A leucine on a loop of the target, with an isoleucine and a glycine on either side, offers a binder both a greasy side chain to lean on and a backbone to hydrogen-bond with. The target is a secretion system C-terminal sorting domain-containing protein, and the binder is a 64-residue minibinder with two helices joined by a loop. All structures and outcomes here come from computer prediction, and none from an assay.

Target sequence: MKKSYFVILFFTTLFFASQNGFSQNNNGKDFAHNNIENLSIYPNPVTNNQTVIYINSKNNLTKKIEFYDILGKLISTTYINRKELNIAHLNRGVYILKITENNITEVKKLVIK

Starting binder: SIEALERALEIINSIQEYLAEEYYELMEENDDPDDEELQAIFGMLLELFHMKQAIEEMIERLSQ

In silico complex, binder last:
């Protein structure tokens, strides 16, 4: 039981340190903004077999939406120029949404109950 | 090398499968989205997600 947590902690620490090293190697100006301003998705969690959710952002520009499962496997990609996002193709579960607007990418967790 | 990067992806995939199984098992026992253990496991899955994206990008660049 505690063995599982030690294994997970060990690998997480190793990967975390490696990722931090990559970030520290940039001497130039940091152009990456990690956030799409005022990005929101709702409802989250999704209930009542809803097949449409809404995505808003300050500039409300065309967005590329990449759906990944919890293993990080790409399920589908779509583009939206309105707030409505179709999720009828997704089963119950937890998903990663990689959202790109105006070359700025933000990741959101989507829970479908 | 591309071979080394592909082996790293295989390791990452195995760890992701292990963590995803733990995540869903805990979620079946505890349906609280704010549970600290669930949040911690998802955080690890997200870190692995970002690492996998970076490695796949490196493979693509080396393949061209």
């Amino acid at each position: 039981m505690k063995k599982s947590y030690f294994v997970i902690l060990f690998f997480t620490t190793l990967f975390f340190a490696s990722q931090n090293g990559f970030s520290q190697n940039n001497n130039g100006k940091d152009f990456a903004h990690n956030n799409i301003e005022n990005l929101s998705i709702y409802p989250n969690p999704v209930t009542n077999n809803q097949t449409v959710i809404y995505i808003n952002s300050k500039n409300n520009l065309t967005k590329k939406i990449e759906f990944y499962d919890i293993l990080g496997k790409l399920i589908s990609t779509t583009y939206i120029n309105r707030k409505e996002l179709n999720i009828a193709h997704l089963n119950r579960g937890v998903y990663i949404l990689k959202i790109t607007e105006n070359n700025i990418t933000e990741v959101k967790k989507l829970v479908i109950k | 090398s591309i071979e080394a990067l592909e082996r790293a992806l295989e390791i990452i995939n195995s760890i992701q499968e292990y963590l995803a199984e733990e995540y869903y098992e805990l979620m079946e026992e505890n349906d609280d989205p704010d549970d600290e253990e669930l949040q911690a496991i998802f955080g690890m899955l997200l870190e692995l997600f970002h690492m996998k994206q970076a490695i796949e990008e490196m493979i693509e660049r080396l393949s061209q």

At the start, the binder's first helix meets target Ile70, Leu71 and Val94, while its second lays Phe42 and Phe49 against a surface that includes target Ile96. Every swap is in the binder, and each variant is compared with the working design, the best one so far.

## Variant 1: Ala8 and Glu47

The pair p.Ala8Arg + p.Glu47Thr is predicted to improve binding. Neither position, one on each helix, holds a steady contact before or after. The binder shifts and its Met51 leaves target Phe15, which does not explain the gain. Both swaps enter the working design.

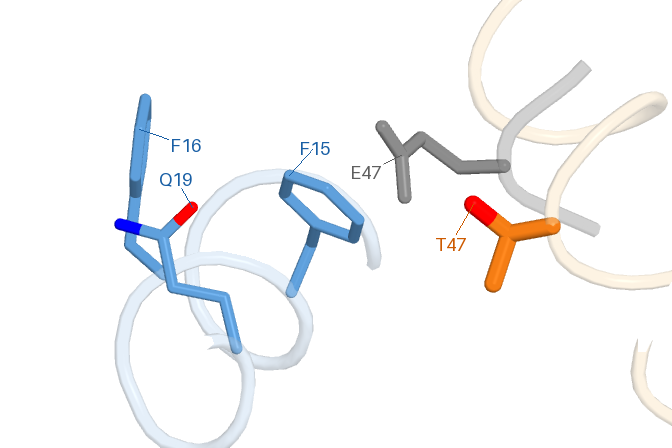
The p.Glu47Thr swap near target Phe15, Phe16 and Gln19, with the old side chain gray, the new one orange and target residues blue. Dashes in these pictures mark polar contacts in a single prediction; only those that persist from model to model count as bonds in the text.

## Variant 2: Ile15 and Phe49

If p.Ile15Val + p.Phe49Ser is engineered into this binder, the target is expected to find it a far looser partner. Position 15 has no lasting contact either way. Phe49, on the second helix, rests on target Tyr68, Gly72 and Ile96, whereas serine only grazes Leu71, Gly72 and Ile96. Binder Gln53 also loses its hydrogen bond to target Lys98. Stripping a large ring from a hydrophobic surface is the likelier cause, and the pair is dropped.

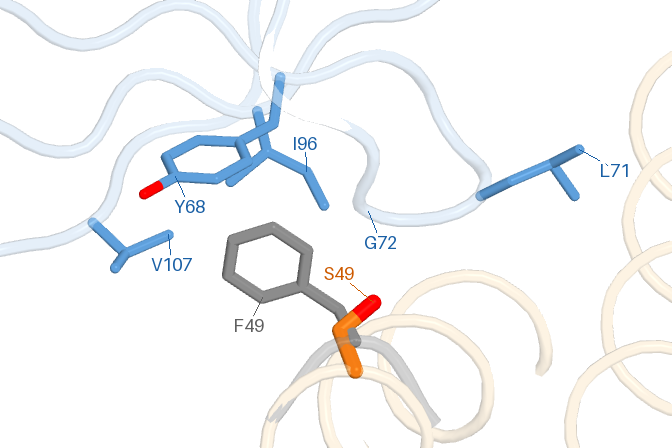
The p.Phe49Ser swap with target Tyr68, Leu71, Gly72, Ile96 and Val107.

## Variant 3: Met27 and Met44

For the p.Met27Phe + p.Met44Lys variant, predicted binding improves. Met27, late in the first helix, touches only target Val94; phenylalanine also covers Arg92 and Val111. Position 44 stays out of contact. As the binder shifts, its Ala20, Asp31 and Pro33 gain packing on target Leu71, Lys113 and Pro45, respectively. The broader ring plausibly helps, though the swaps are not separated. Both are kept.

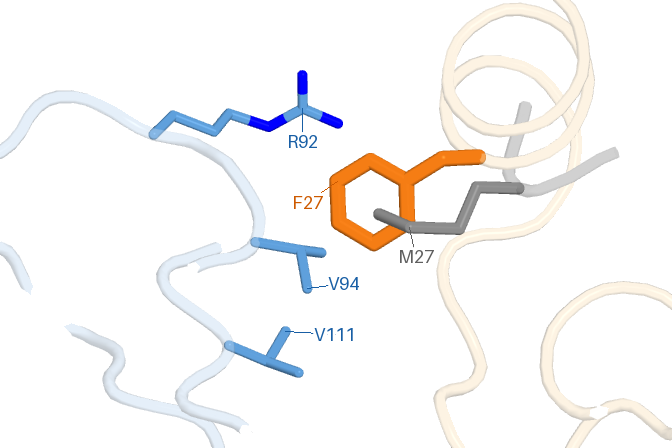
The p.Met27Phe swap with target Arg92, Val94 and Val111.

## Variant 4: Gln16

The p.Gln16Ala mutant is classed as affinity-enhancing in the prediction. Gln16, midway along the first helix, packs on target Leu71 and hydrogen-bonds to its backbone, while alanine merely brushes it. Binder Asp31 also loses its salt bridge to target Lys113, but Phe42 now reaches target Ile70. Perhaps the smaller side chain lets the binder settle into a fit worth more than those polar bonds. The swap is carried forward.

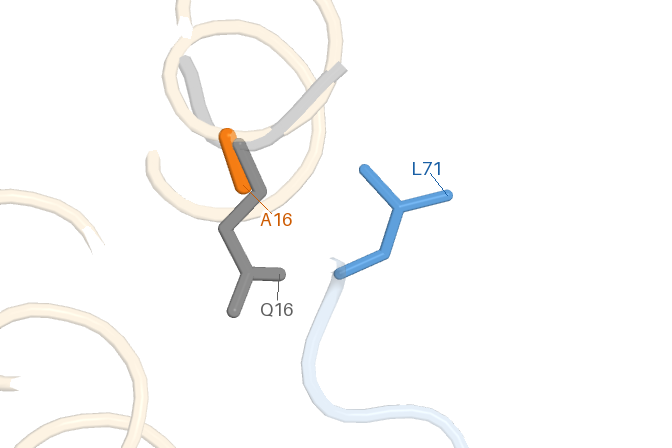
The p.Gln16Ala swap beside target Leu71, with the old binder laid onto the new pose.

## Variant 5: Glu3 and Arg61

Against the target, p.Glu3Pro + p.Arg61Glu is predicted to perform on par with the working design. These positions lie near the binder's two ends and make no steady contact in either form, which may be why a proline and a charge reversal are tolerated. Neither is adopted.

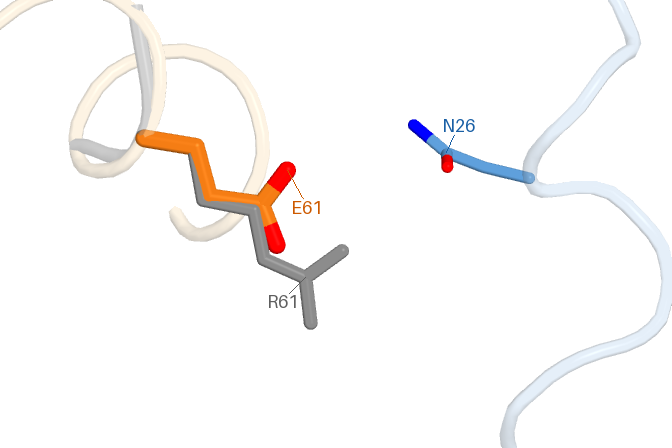
The p.Arg61Glu swap and target Asn26, with the old binder laid onto the new pose.

## Variant 6: Glu17

With p.Glu17Val, the modelled complex holds about as well as before. Glutamate and valine both lean on target Leu71 from the first helix, so this contact seems to need only a few side-chain carbons, with the charge mattering little. Glu17 stays.

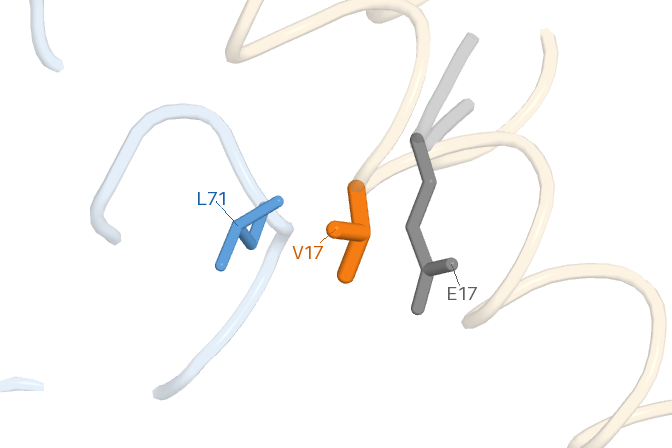
The p.Glu17Val swap beside target Leu71.

## Variant 7: Ile12 and Phe49

The pair p.Ile12Val + p.Phe49Leu greatly weakens predicted binding. Position 12 is out of contact throughout, and Leu49 still meets target Tyr68, Gly72 and Ile96. Binder Leu46 and Tyr24 gain packing, but Phe27 and Glu28 lose target Arg92, and Phe42 loses target Ile70. Leucine may touch the same residues without seating the binder as a flat ring does, although Val12 could contribute. Both swaps are discarded.

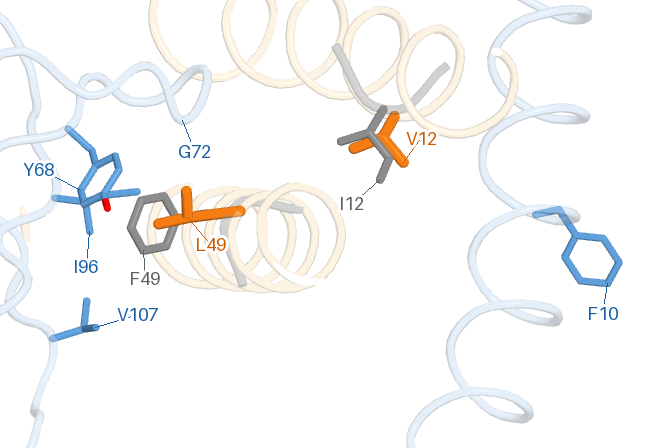
The p.Phe49Leu and p.Ile12Val swaps with target Phe10, Tyr68, Gly72, Ile96 and Val107.

## Variant 8: Phe27, His50 and Met51

Given p.Phe27Asn + p.His50Lys + p.Met51Val, the target is expected to find the binder a much looser partner. Small, polar Asn27 gives up the ring's hold on target Arg92, Val94 and Val111. On the second helix, position 50 trades target Val107 for Phe31, and position 51 lets go of target Leu14. The salt bridge from binder Glu28 to target Arg92 also breaks. Any of these losses could matter, and the working design stands.

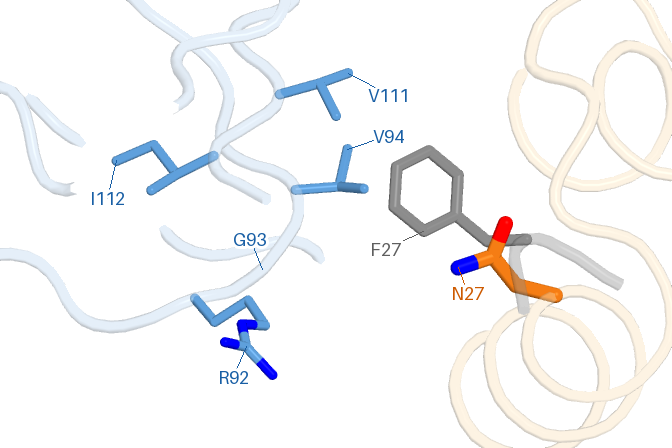
The p.Phe27Asn swap with target Arg92, Gly93, Val94, Val111 and Ile112.

## Variant 9: Ala16 and Phe42

For the p.Ala16Trp + p.Phe42Leu variant, predicted binding deteriorates sharply. Beforehand, Ala16 skims target Leu71, and Phe42 spans target Ile70, Val94, Ile96 and Lys109. Afterwards the binder cannot be placed reliably, so the new contacts are unknown. Tryptophan may crowd the target's loop, leucine may underfill the ring's space, or both. Neither is retained.

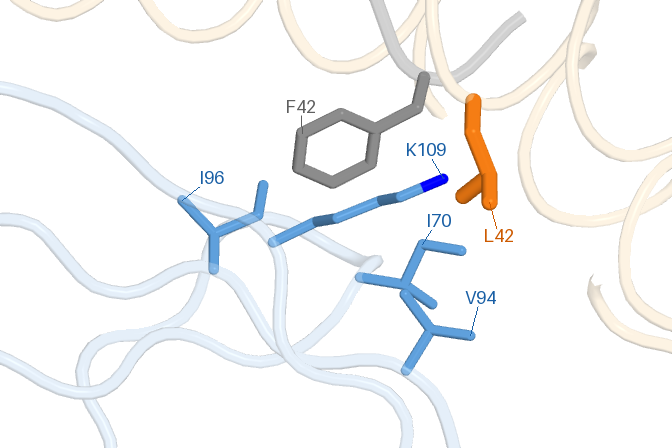
The p.Phe42Leu swap with target Ile70, Val94, Ile96 and Lys109.

## Variant 10: Phe27

The p.Phe27Lys mutant is classed as affinity-reducing in the prediction. Lysine keeps target Val94 but loses Arg92 and Val111. Binder Tyr24 slips off target Gly93, and the Glu28 salt bridge to target Arg92 disappears. This lone swap shows that the ring matters: a thin chain probably covers the valines poorly, and its positive charge may be unwelcome near the arginine. Phe27 remains.

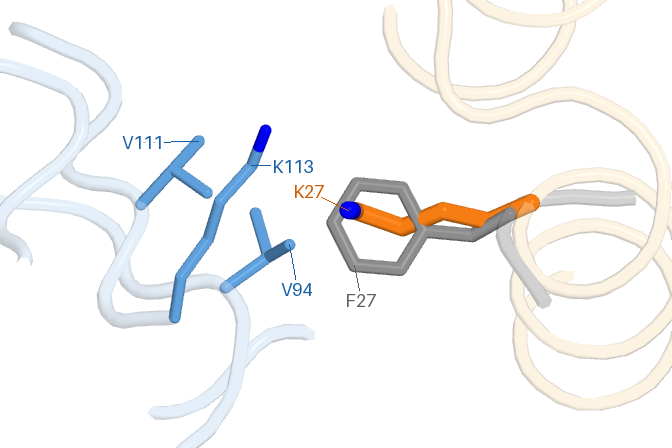
The p.Phe27Lys swap with target Val94, Val111 and Lys113, the old binder laid onto the new pose.

## Variant 11: Phe42

Against the target, p.Phe42Gln is predicted to perform far worse than the working design. This swap alone leaves the binder without a trustworthy placement. Phe42 appears to be an anchor, covering target Ile70, Val94, Ile96 and probably the carbon chain of Lys109, a surface ill suited to a polar amide. The swap is dropped.

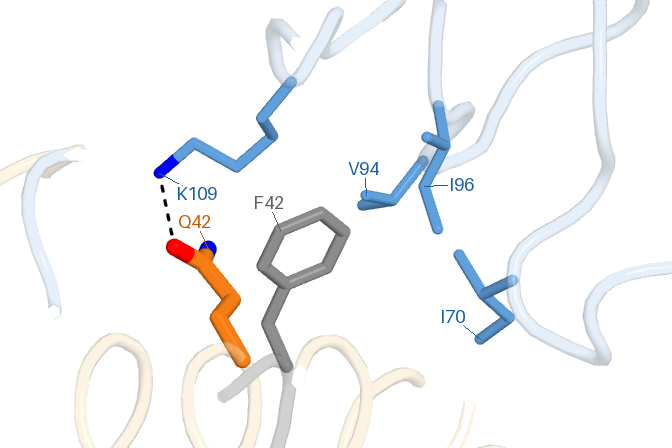
The p.Phe42Gln swap with target Ile70, Val94, Ile96 and Lys109.

## Variant 12: Ala16, Phe27 and Phe42

Owing to p.Ala16Leu + p.Phe27Val + p.Phe42Met, the modelled complex weakens greatly. Leu16 packs more fully on target Leu71, but binder Ala20 loses that contact. Val27 touches nothing steadily, and Met42 retains only target Lys109. New packing by binder Leu46 and Lys52 does not compensate. Hydrophobicity alone seems insufficient without the rings' size and shape, though the blame cannot be divided. None is kept.

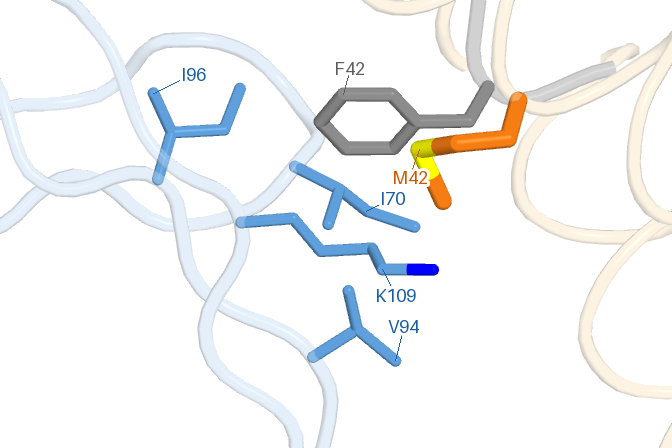
The p.Phe42Met swap with target Ile70, Val94, Ile96 and Lys109.

## Variant 13: Glu17 and Glu21

The pair p.Glu17Val + p.Glu21Lys has little effect on predicted binding. Val17 again takes over the packing on target Leu71. Position 21, a helical turn away, has no regular partner with either charge, consistent with a side chain facing solvent. The working design is unchanged.

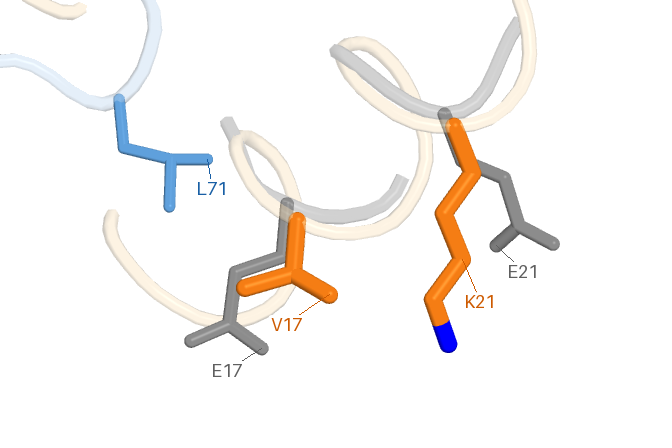
The p.Glu17Val and p.Glu21Lys swaps with target Leu71.

## Variant 14: Tyr23 and Leu45

If p.Tyr23His + p.Leu45Lys is introduced, the target is expected to find the binder a far looser partner. Tyr23 and Leu45 converge on target Ile70 from different helices, with Tyr23 also touching target Val94. After the swaps, no dependable arrangement emerges. A smaller, polar ring and a charged chain probably suit this greasy spot badly, but either could be responsible. Both are set aside.

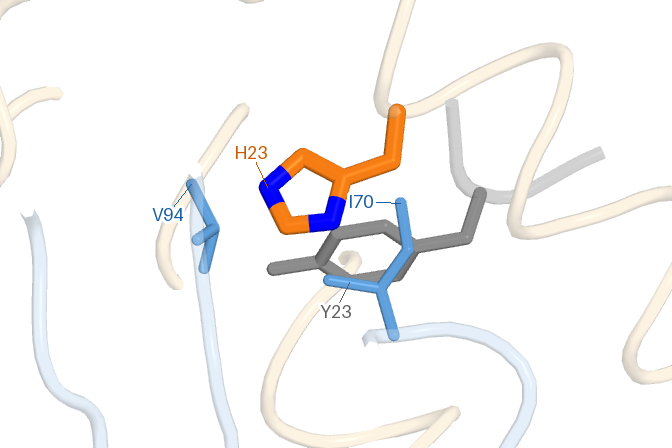
The p.Tyr23His swap with target Ile70 and Val94.

## Variant 15: Ala16, Glu17 and Leu48

For the p.Ala16Arg + p.Glu17Asn + p.Leu48Tyr variant, predicted binding falls steeply. Arg16 restores the packing and backbone hydrogen bond that glutamine made with target Leu71, while Asn17 hardly reaches that leucine. Position 48 stays out of contact. The binder shifts, its Leu46 gaining target Val107 while Phe27 loses Arg92 and Phe42 loses Ile70. Bulk at 16 may again compromise the fit, though the other swaps cloud that reading. The variant is dropped.

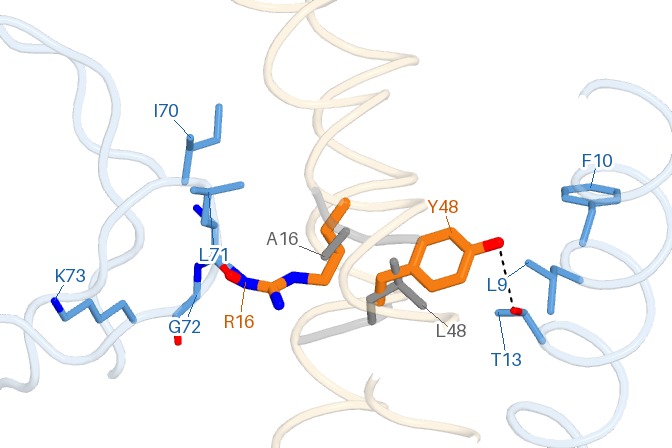
The p.Ala16Arg and p.Leu48Tyr swaps with target Leu9, Phe10, Thr13 and Ile70 through Lys73.

## Variant 16: Ile11 and Ile15

The p.Ile11Leu + p.Ile15Met mutant is classed as affinity-neutral in the prediction. The first-helix isoleucines rest on target Phe10 and Phe11, respectively, and both contacts lapse as the binder shifts. The target's N-terminal helix therefore seems to contribute little here. The isoleucines stay.

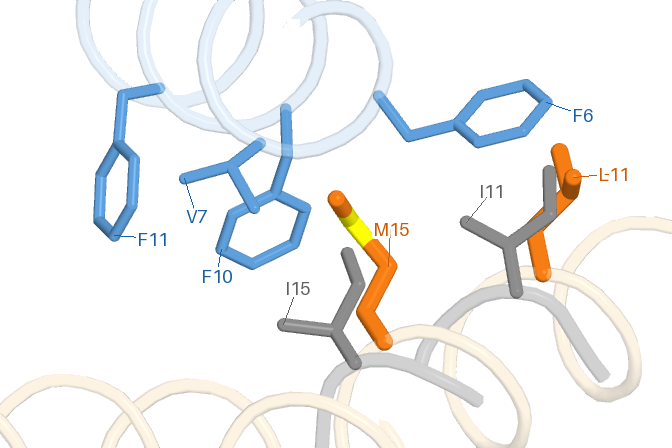
The p.Ile15Met and p.Ile11Leu swaps with target Phe6, Val7, Phe10 and Phe11.

## Variant 17: Asp34, Asp35 and Lys52

Against the target, p.Asp34Asn + p.Asp35Thr + p.Lys52Gln is predicted to outperform the working design. Lys52 only brushes target Leu71, Gly72 and Lys73, whereas Gln52 hydrogen-bonds to the Leu71 backbone, now from the second helix. Neither loop aspartate has a steady contact; Asn34 grazes target Lys109, and Thr35 stays free. Binder Phe27 trades target Arg92 for Gly93 and Lys113, and the backbone of binder Asn30 bonds to that lysine. The new hydrogen bonds may explain the gain, but no swap is isolated. All three are kept.

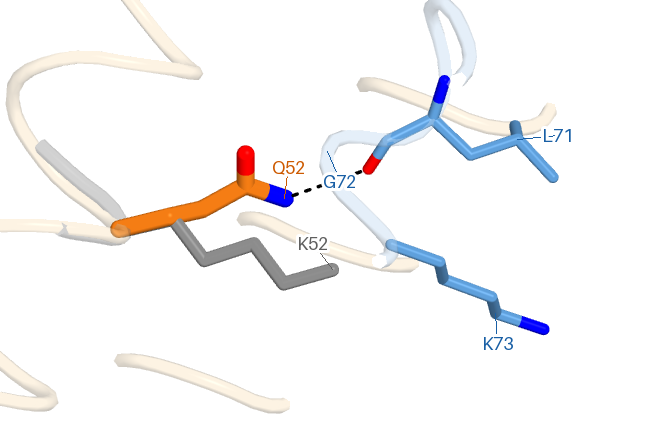
The p.Lys52Gln swap with target Leu71, Gly72 and Lys73.

## What the predictions favor

The best design carries p.Ala8Arg + p.Gln16Ala + p.Met27Phe + p.Asp34Asn + p.Asp35Thr + p.Met44Lys + p.Glu47Thr + p.Lys52Gln. It is predicted to bind far better than the starting binder, with a confidently modelled interface.

Final binder: SIEALERRLEIINSIAEYLAEEYYELFEENDDPNTEELQAIFGKLLTLFHMQQAIEEMIERLSQ

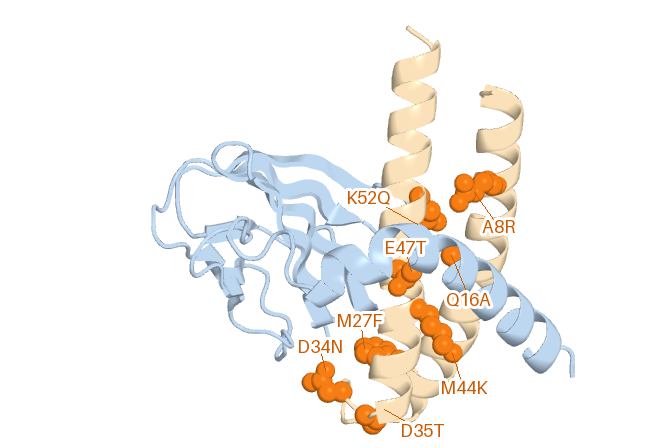
The final complex, with the target pale blue, the binder pale orange and side chains that differ from the start as orange spheres.

The predictions favor broad aromatic cover of this target's hydrophobic face. Binder Phe42 sits over target Val94, Ile96 and Lys109, Phe27 over Val94 and Val111, and Phe49 over Tyr68, Gly72 and Ile96. Single swaps support the first two, while the case for Phe49 rests on paired swaps. Binder Tyr23, Tyr24 and Leu45 complete the cover around target Ile70.

Beside target Leu71, the models prefer a small residue at binder position 16 and accept glutamate or valine at 17. Polar links in the best design lie around this core: binder Gln52 to the target's Leu71 backbone, Tyr24 to its Val94 backbone, Glu28 to Arg92, and Gln53 to Tyr68 and Lys98. The binder's ends and position 21 appear tolerant. The changes to avoid, by these predictions, are smaller or polar replacements for the three phenylalanines, added polarity against target Ile70, and probably bulk at position 16, even when it brings a hydrogen bond.